Designing a minibinder for an Actinomadura nuclear transport factor 2 family protein

Target sequence: MAPHDPTADARLDALADRAELVTLLDRYARALDDRAFDAHSLAALFTPDATVGVPSQEHEGLTDLSQYLTDSLAAFGTTQHIYANHLIELRGDEASLRVNSNATYVLLDTERVYVAGAVVTGTAVRTPYGWRLKTLTLTPTWDTIAMSPAAEPSGSGGSVDASDLADDE

Starting binder sequence: SREALRAALEELIDLIEEILASGDPDEDDIHRLIMLMHHHGFMKAVDFSKFDKEEFKDFARRLLKEYREKLAAVDAA

Here is the predicted structure of the unmutated complex.
Amino acid sequence: MAPHDPTADARLDALADRAELVTLLDRYARALDDRAFDAHSLAALFTPDATVGVPSQEHEGLTDLSQYLTDSLAAFGTTQHIYANHLIELRGDEASLRVNSNATYVLLDTERVYVAGAVVTGTAVRTPYGWRLKTLTLTPTWDTIAMSPAAEPSGSGGSVDASDLADDE
Amino acid sequence: SREALRAALEELIDLIEEILASGDPDEDDIHRLIMLMHHHGFMKAVDFSKFDKEEFKDFARRLLKEYREKLAAVDAA
Repeated sequence: MAPHDPTADARLDALADRAELVTLLDRYARALDDRAFDAHSLAALFTPDATVGVPSQEHEGLTDLSQYLTDSLAAFGTTQHIYANHLIELRGDEASLRVNSNATYVLLDTERVYVAGAVVTGTAVRTPYGWRLKTLTLTPTWDTIAMSPAAEPSGSGGSVDASDLADDE
Repeated sequence: SREALRAALEELIDLIEEILASGDPDEDDIHRLIMLMHHHGFMKAVDFSKFDKEEFKDFARRLLKEYREKLAAVDAA
């Protein structure tokens, strides 16, 4: 059997870790859209002591996290969270994470659509069951309000002027 | 953090004061407020299907009182 190449093995391990961490972040984005906030679903993504939130309000532990995520999306029907530009820094059994979030939200009662941008930063740790998210902070950067085409009645007076929300003329 | 919480409350108070000072708030004002609440983790479910300007003003005044009290508590701690 040929000798093991330690440098090549280390690069393969790092590639595998990066792929798993990308998948983990994308699974969290899917959980947001699927509203998969039960204890089992969250335990598959997060450490038991995970801290998640925004700079002004953080939530520790899976029970508080479940409630926070449920409340944060309660005003919205369909959502779609797109994570891109994954930047991952590996340090052994720990990782630092940064992604851009672009999310579309359908407002439950008005059929209006808004789009929001944010930076998501965080950390992850390797466990016996794979990588788990330990911290996530969502820092909003911009948003818009947009009317759904299906919701805009013909000839409506007094409706929202969507051009004011997105117009940089 | 305490600094981020303070900044969030100030921003929410400023928006609510702007909306109330306009005298004629509309559906866009509701959505601006809800988006800011969501961004700062203060989300509450709001029933937009029954928008009434006076009901929205009452809602905004209740939030203003609540957020001013929270800001004072942050300053006292």

All structures and binding changes described here come from computation, not from experiment.

1. Problem: The starting binder is the first template, the running best on which variants are built. Its loop residue S49 grazes target D109, while A60 and R61 in helix 3 have no steady target contact. What does S49→A + A60→V + R61→E do? Solution: Predicted binding is about the same, so the template stays. The pose shifts and A49 rests against D109, but the helix 3 replacements remain outside the interface.

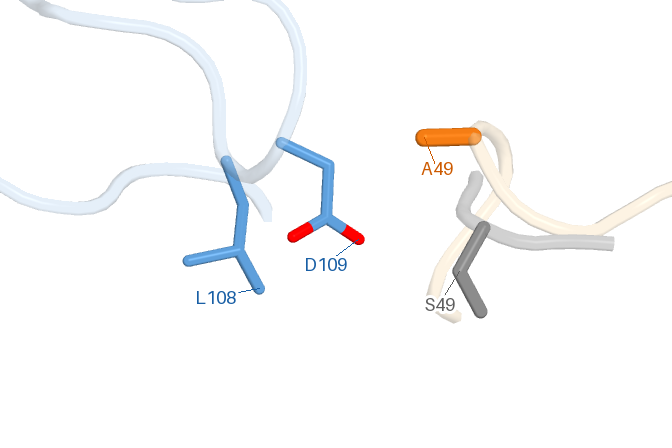
S49→A near target L108 and D109, with the old binder laid onto the new pose, the old side chain gray, the new orange and target residues blue. Here and below, any dashes link polar atoms that lie close in one sampled model; only those that persist from model to model count as bonds in the text.

2. Problem: L5 in helix 1 only brushes target S56. How does L5→E fare? Solution: The modelled interaction is essentially unchanged, and the template stays. E5 brushes target S56 and Q57, and binder G41 loses its backbone hydrogen bond to Q57. Position 5 seems peripheral enough to tolerate a charge.

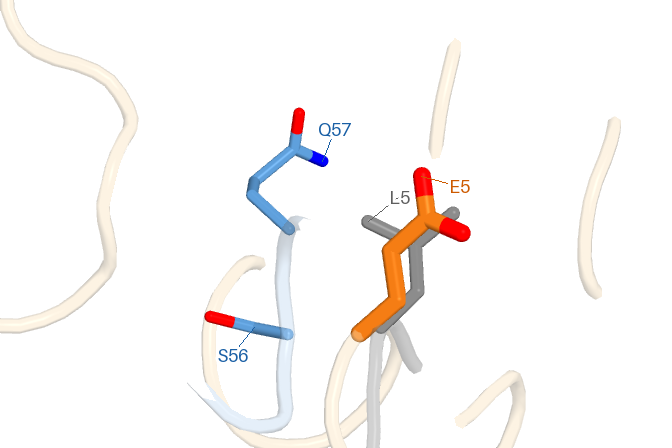
L5→E beside target S56 and Q57.

3. Problem: D58 in helix 3 has no lasting target contact. What follows from D58→E? Solution: This replacement is predicted to strengthen binding and enters the template. E58 also stays off the target, but binder E27 gains a salt bridge to target R112, while binder M35 leaves target Y114. Any benefit is presumably indirect.

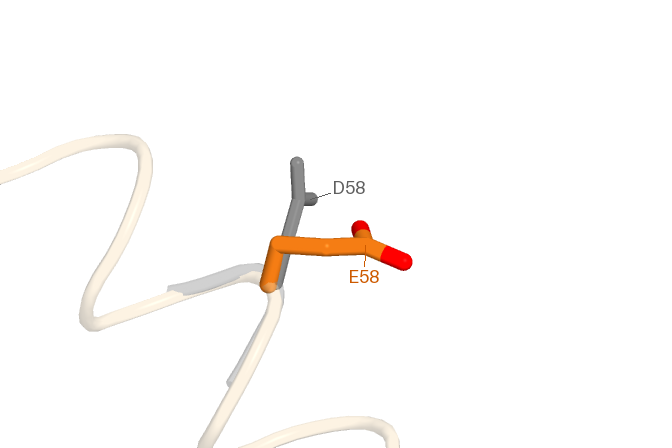
D58→E, with the old binder laid onto the new pose and no target residue close enough to draw.

4. Problem: In helix 2, I30 has no steady contact, while H39 lies against target P140, D143 and M147 and hydrogen-bonds to D143. Loop residue K44 skims target D71 and A74. What about I30→K + H39→N + K44→E? Solution: The variant is less likely to bind, by the model, and is dropped. N39 keeps P140 and the hydrogen bond but loses its other packing, and the E27 salt bridge disappears. Asparagine may cover too little surface, though the replacements cannot be separated.

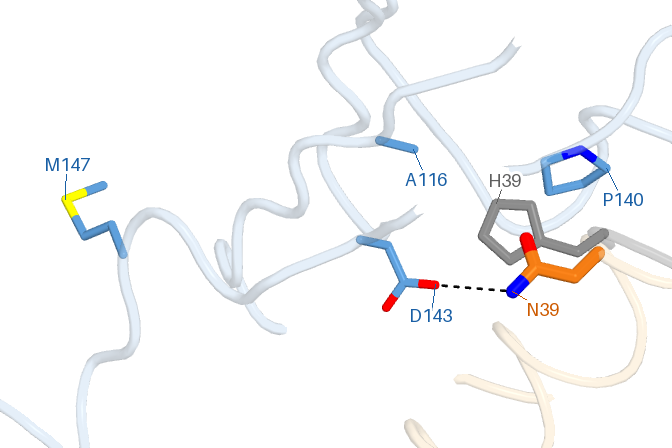
H39→N among target A116, P140, D143 and M147.

5. Problem: E27 in helix 2 touches target T110 and pairs with R112, yet sits near the like-charged D109. What does E27→Q do? Solution: The modelled interaction gets much weaker, so E27 stays. Q27 merely grazes D109, and binder H31, R32 and H39 also lose contacts. The attraction to R112 apparently outweighs any repulsion from D109.

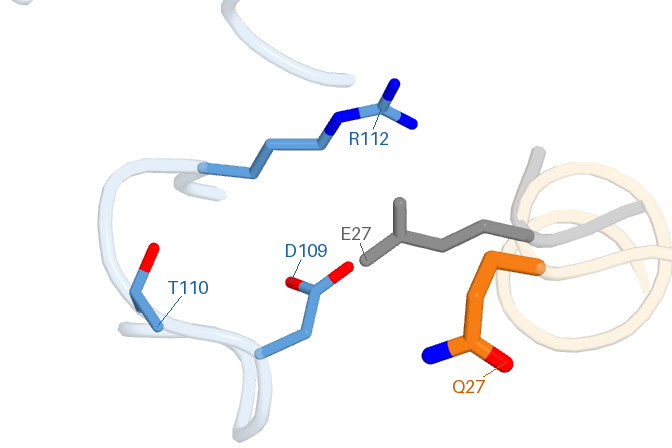
E27→Q near target D109, T110 and R112.

6. Problem: D14 in helix 1 has no steady contact, R32 in helix 2 leans on target I145, and loop residue F42 lies against target Q57. How does D14→G + R32→H + F42→M fare? Solution: It is predicted to weaken binding and is discarded. H32 leaves I145, M42 only brushes target S56, and the G41 bond to Q57 goes. Lost packing may be responsible, though glycine could also destabilize helix 1.

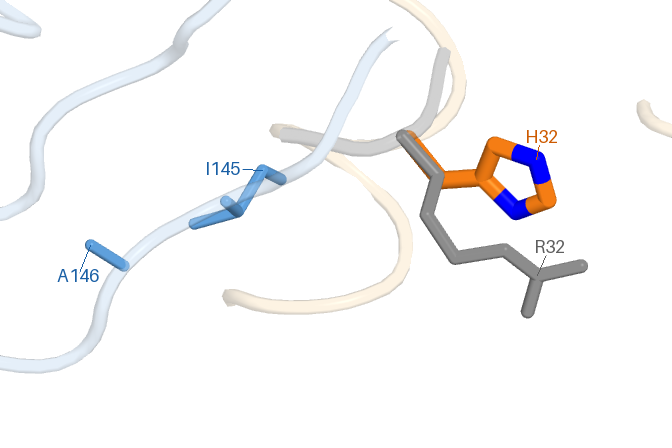
R32→H beside target I145 and A146.

7. Problem: R62 in helix 3 makes no steady target contact. What happens with R62→E? Solution: By the model, the variant is less likely to bind, so R62 remains. E62 stays off the target too, yet binder M35, H38 and H39 each lose an interaction. The contacts do not explain this distant effect.

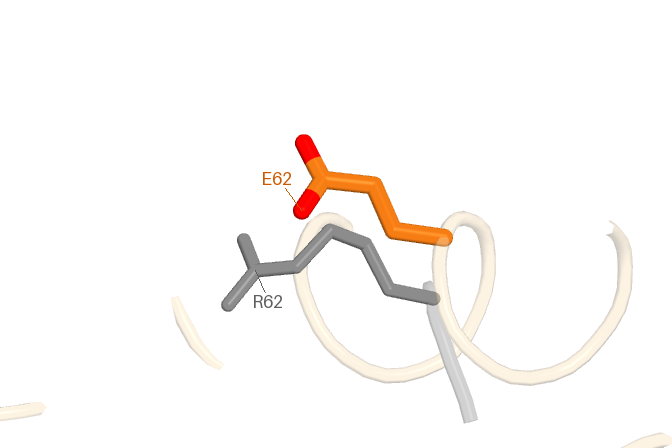
R62→E, with no target residue close enough to draw.

8. Problem: E27 pairs with target R112, and loop residue A45 skims target D71 and A74. H38 in helix 2 nestles against target S72, F76 and Y105, hydrogen-bonding to Y105 and the S72 backbone. What does E27→Q + H38→K + A45→G bring? Solution: The modelled interaction gets weaker, and the template stands. Q27 hydrogen-bonds to target D109, G45 grazes D71, and K38 touches target F76, Y105 and Y114 without the histidine's hydrogen bonds. The missing salt bridge probably matters again, and a charge may suit this aromatic patch poorly.

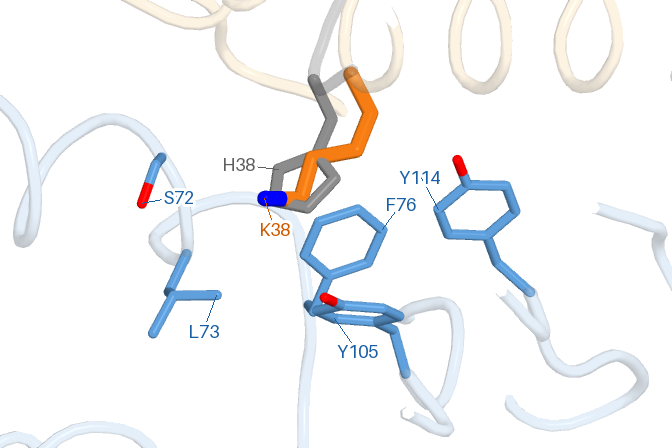
H38→K among target S72, L73, F76, Y105 and Y114.

9. Problem: S1 at the binder's tip, H40 ending helix 2 and G41 just beyond make backbone hydrogen bonds to target P55, S56 and Q57, respectively. What about S1→V + H40→K + G41→K? Solution: The variant is far less likely to bind, by the model, and is dropped. No reliable pose emerges, so its contacts are unknown. The turn after helix 2 may need glycine's flexibility, but that is speculation.

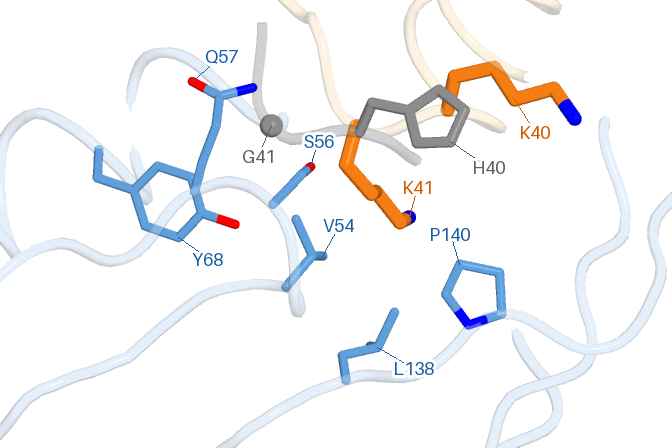
H40→K + G41→K near target V54, S56, Q57 and P140.

10. Problem: A7 in helix 1 has no steady contact, and A45 skims target D71 and A74. H31 in helix 2 touches target L107, T110 and Y114 and hydrogen-bonds to D109 and Y114. How does A7→Q + H31→G + A45→G fare? Solution: The modelled interaction gets stronger, making this the template. Q7 stays clear, G31 hardly touches the target, and the G45 backbone hydrogen-bonds to D71. In the shifted pose, binder M35, F48 and K50 gain contact with target Y114, A74 and D109, respectively. Removing bulk may let the binder settle better, though no replacement earns the credit alone.

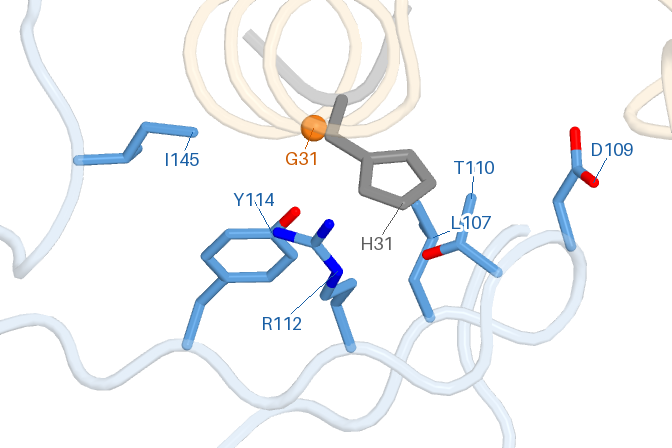
H31→G facing target L107, D109, T110, R112, Y114 and I145.

11. Problem: Along helix 2, E27 pairs with target R112, I34 meets target F76 and L107, and M35 meets target F76, Y105, Y114 and I145. What does E27→W + I34→F + M35→Y do? Solution: It is predicted to weaken binding sharply and is set aside. All the new rings find contacts, but W27 cannot form the salt bridge, F34 leaves F76, and Y35 leaves Y114. Binder H39 and F51 also lose hydrogen bonds. Crowding may compound the loss of charge.

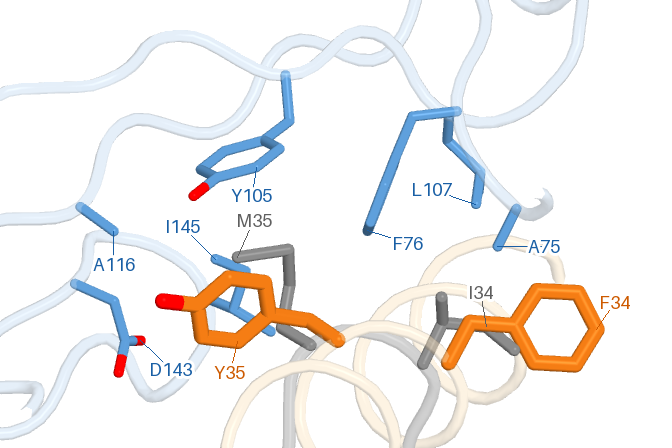
I34→F + M35→Y among target A75, F76, Y105, L107 and I145.

12. Problem: H38 lies against target F76 and Y105, hydrogen-bonding to Y105 and S72. The H40 backbone bonds to target S56, and S49 grazes target D109. What follows from H38→F + H40→Y + S49→A? Solution: This variant is more likely to bind, by the model, and becomes the template. F38 gives up the hydrogen bonds but fits against target S72, L73, F76 and Y105, while Y40 and A49 keep their predecessors' contacts. A nonpolar ring plausibly suits this largely hydrophobic patch, although its contribution is not isolated.

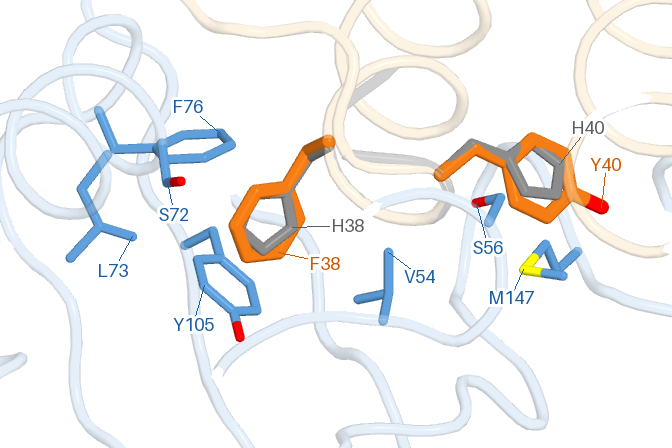
H38→F + H40→Y near target S56, S72, L73, F76 and Y105.

13. Problem: Y40 bonds through its backbone to target S56. In the following loop, F48 rests on target A74 and A75, and the F51 backbone bonds to target D109. What about Y40→W + F48→W + F51→M? Solution: The modelled interaction gets far weaker, and the template holds. W40 and W48 keep those contacts, but M51 loses D109. The pose shifts, and binder E27 and I30 leave target T110. The original rings may help position the loop.

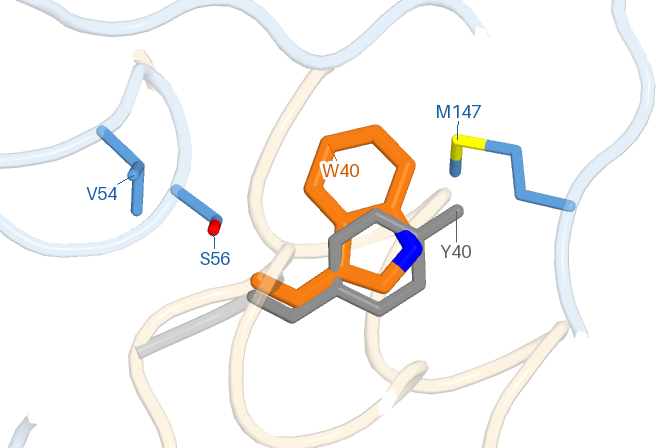
Y40→W near target V54, S56 and M147.

14. Problem: H39 contacts target P140, D143 and M147, while the Y40 and G45 backbones bond to target S56 and D71, respectively. How does H39→N + Y40→K + G45→A fare? Solution: The combination is predicted to weaken binding and is not kept. K40 preserves its bond, A45 loses its own, and N39 again keeps the D143 bond with less packing. This agrees with variant 4 in suggesting that histidine fits better.

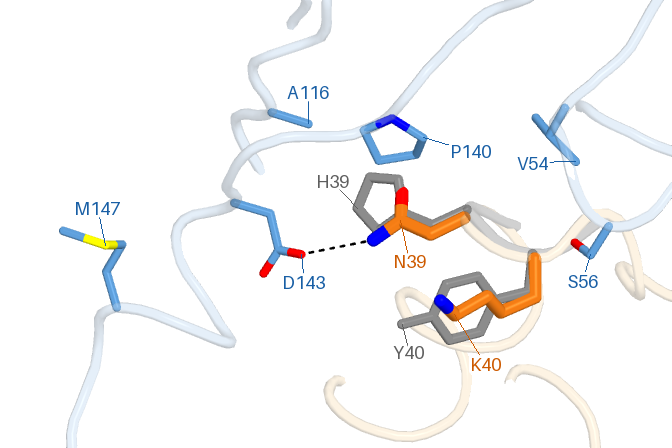
H39→N + Y40→K near target S56, P140, D143 and M147.

15. Problem: G31 hardly touches target L107, Y114 and I145, R32 leans on I145, and F48 covers target A74 and A75. What does G31→L + R32→Q + F48→Y do? Solution: By the model, the variant is much less likely to bind, so the template stays. L31 reaches target L107 and R112, but Q32 loses I145, Y48 loses A74, and the E27 salt bridge breaks. Leucine may obstruct that charge pair.

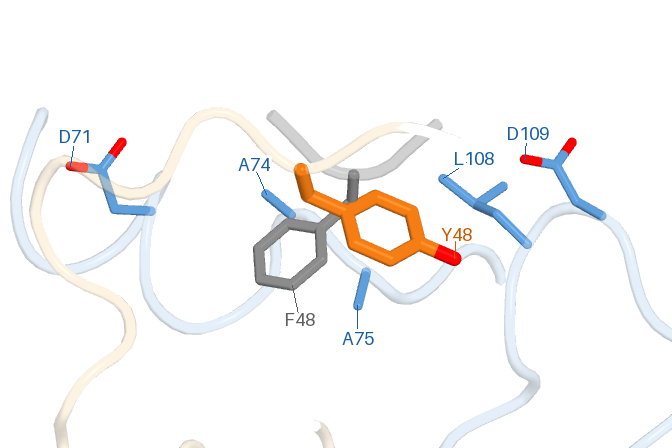
F48→Y near target D71, A74, A75, L108 and D109.

16. Problem: L5 brushes target S56, I30 touches target T110, and G31 lies near target L107, Y114 and I145. What happens with L5→Q + I30→T + G31→W? Solution: The modelled interaction weakens greatly, and the variant is dropped. Q5 still brushes S56 and W31 reaches target A75 and L107, but T30 loses its contact, and binder E27, D28 and I34 lose packing. As in variant 15, bulk at 31 may displace its neighbors.

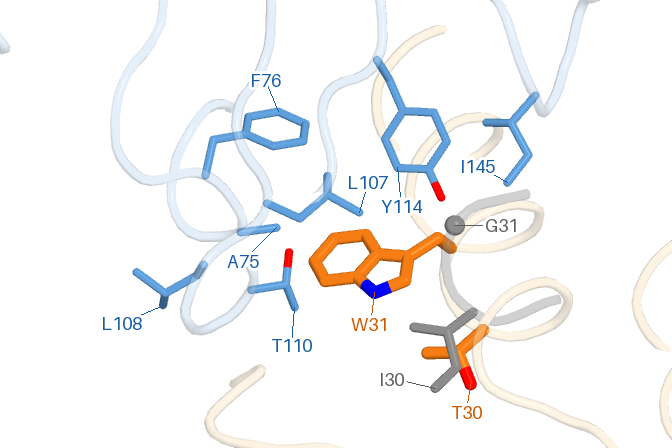
I30→T + G31→W near target A75, F76, L107 and T110.

17. Problem: A8 in helix 1 grazes target S56, K44 skims target D71, and the F51 backbone bonds to target D109. What about A8→L + K44→D + F51→Y? Solution: A large weakening of binding is predicted, leaving the template unchanged. Y51 keeps its bond and L8 still grazes S56, but D44 sits near the like-charged D71, and binder S1 and A4 lose their hold on the target's P55–S56 loop. Repulsion and a displaced helix 1 could both contribute.

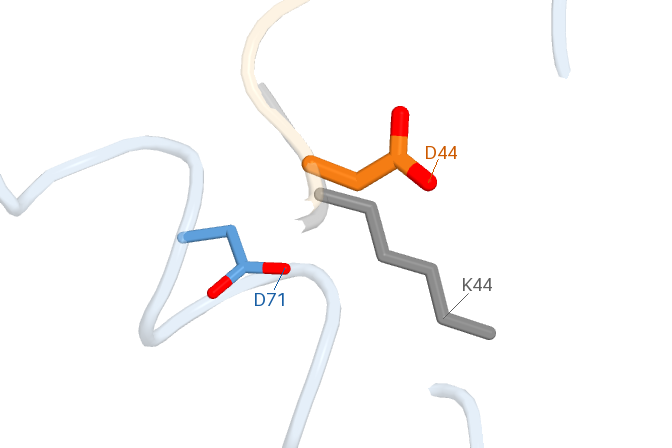
K44→D beside target D71.

The best design is variant 12, which is far more likely to bind than the starting design, by the model. It carries A7→Q + H31→G + H38→F + H40→Y + A45→G + S49→A + D58→E.

Final binder sequence: SREALRQALEELIDLIEEILASGDPDEDDIGRLIMLMFHYGFMKGVDFAKFDKEEFKEFARRLLKEYREKLAAVDAA

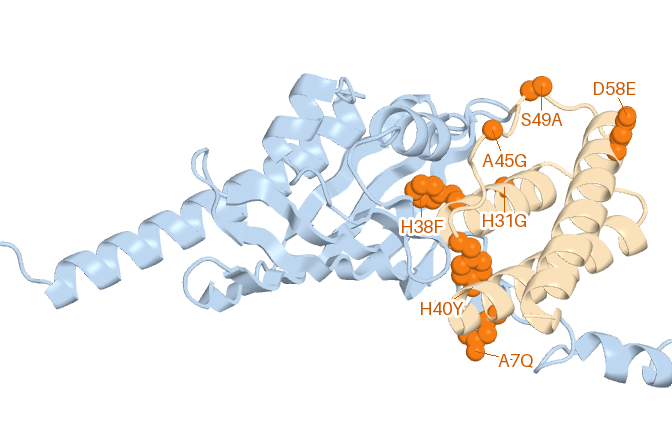
The final complex, with the target pale blue, the binder pale orange and side chains that differ from the start as orange spheres.

The predictions favor an interface centered on binder helix 2, with nonpolar I34, M35 and F38 covering the target patch around F76, Y105 and L107. They favor acidic E27 and D28 facing target R112, R32 against target I145, and H39 both packing and hydrogen-bonding at target D143. At the edges, the backbones of binder S1, Y40, G45 and F51 bond to target P55, S56, D71 and D109, respectively, while binder F48 covers target A74 and A75.

The model disfavors removing the charge at binder position 27 and, on the more tentative evidence of combined replacements, adding bulk at 31, 34 or 35, shrinking H39, replacing G41, or placing an acid at 44 near target D71. Helix 3 also deserves care, since replacements there can alter predicted binding without touching the target.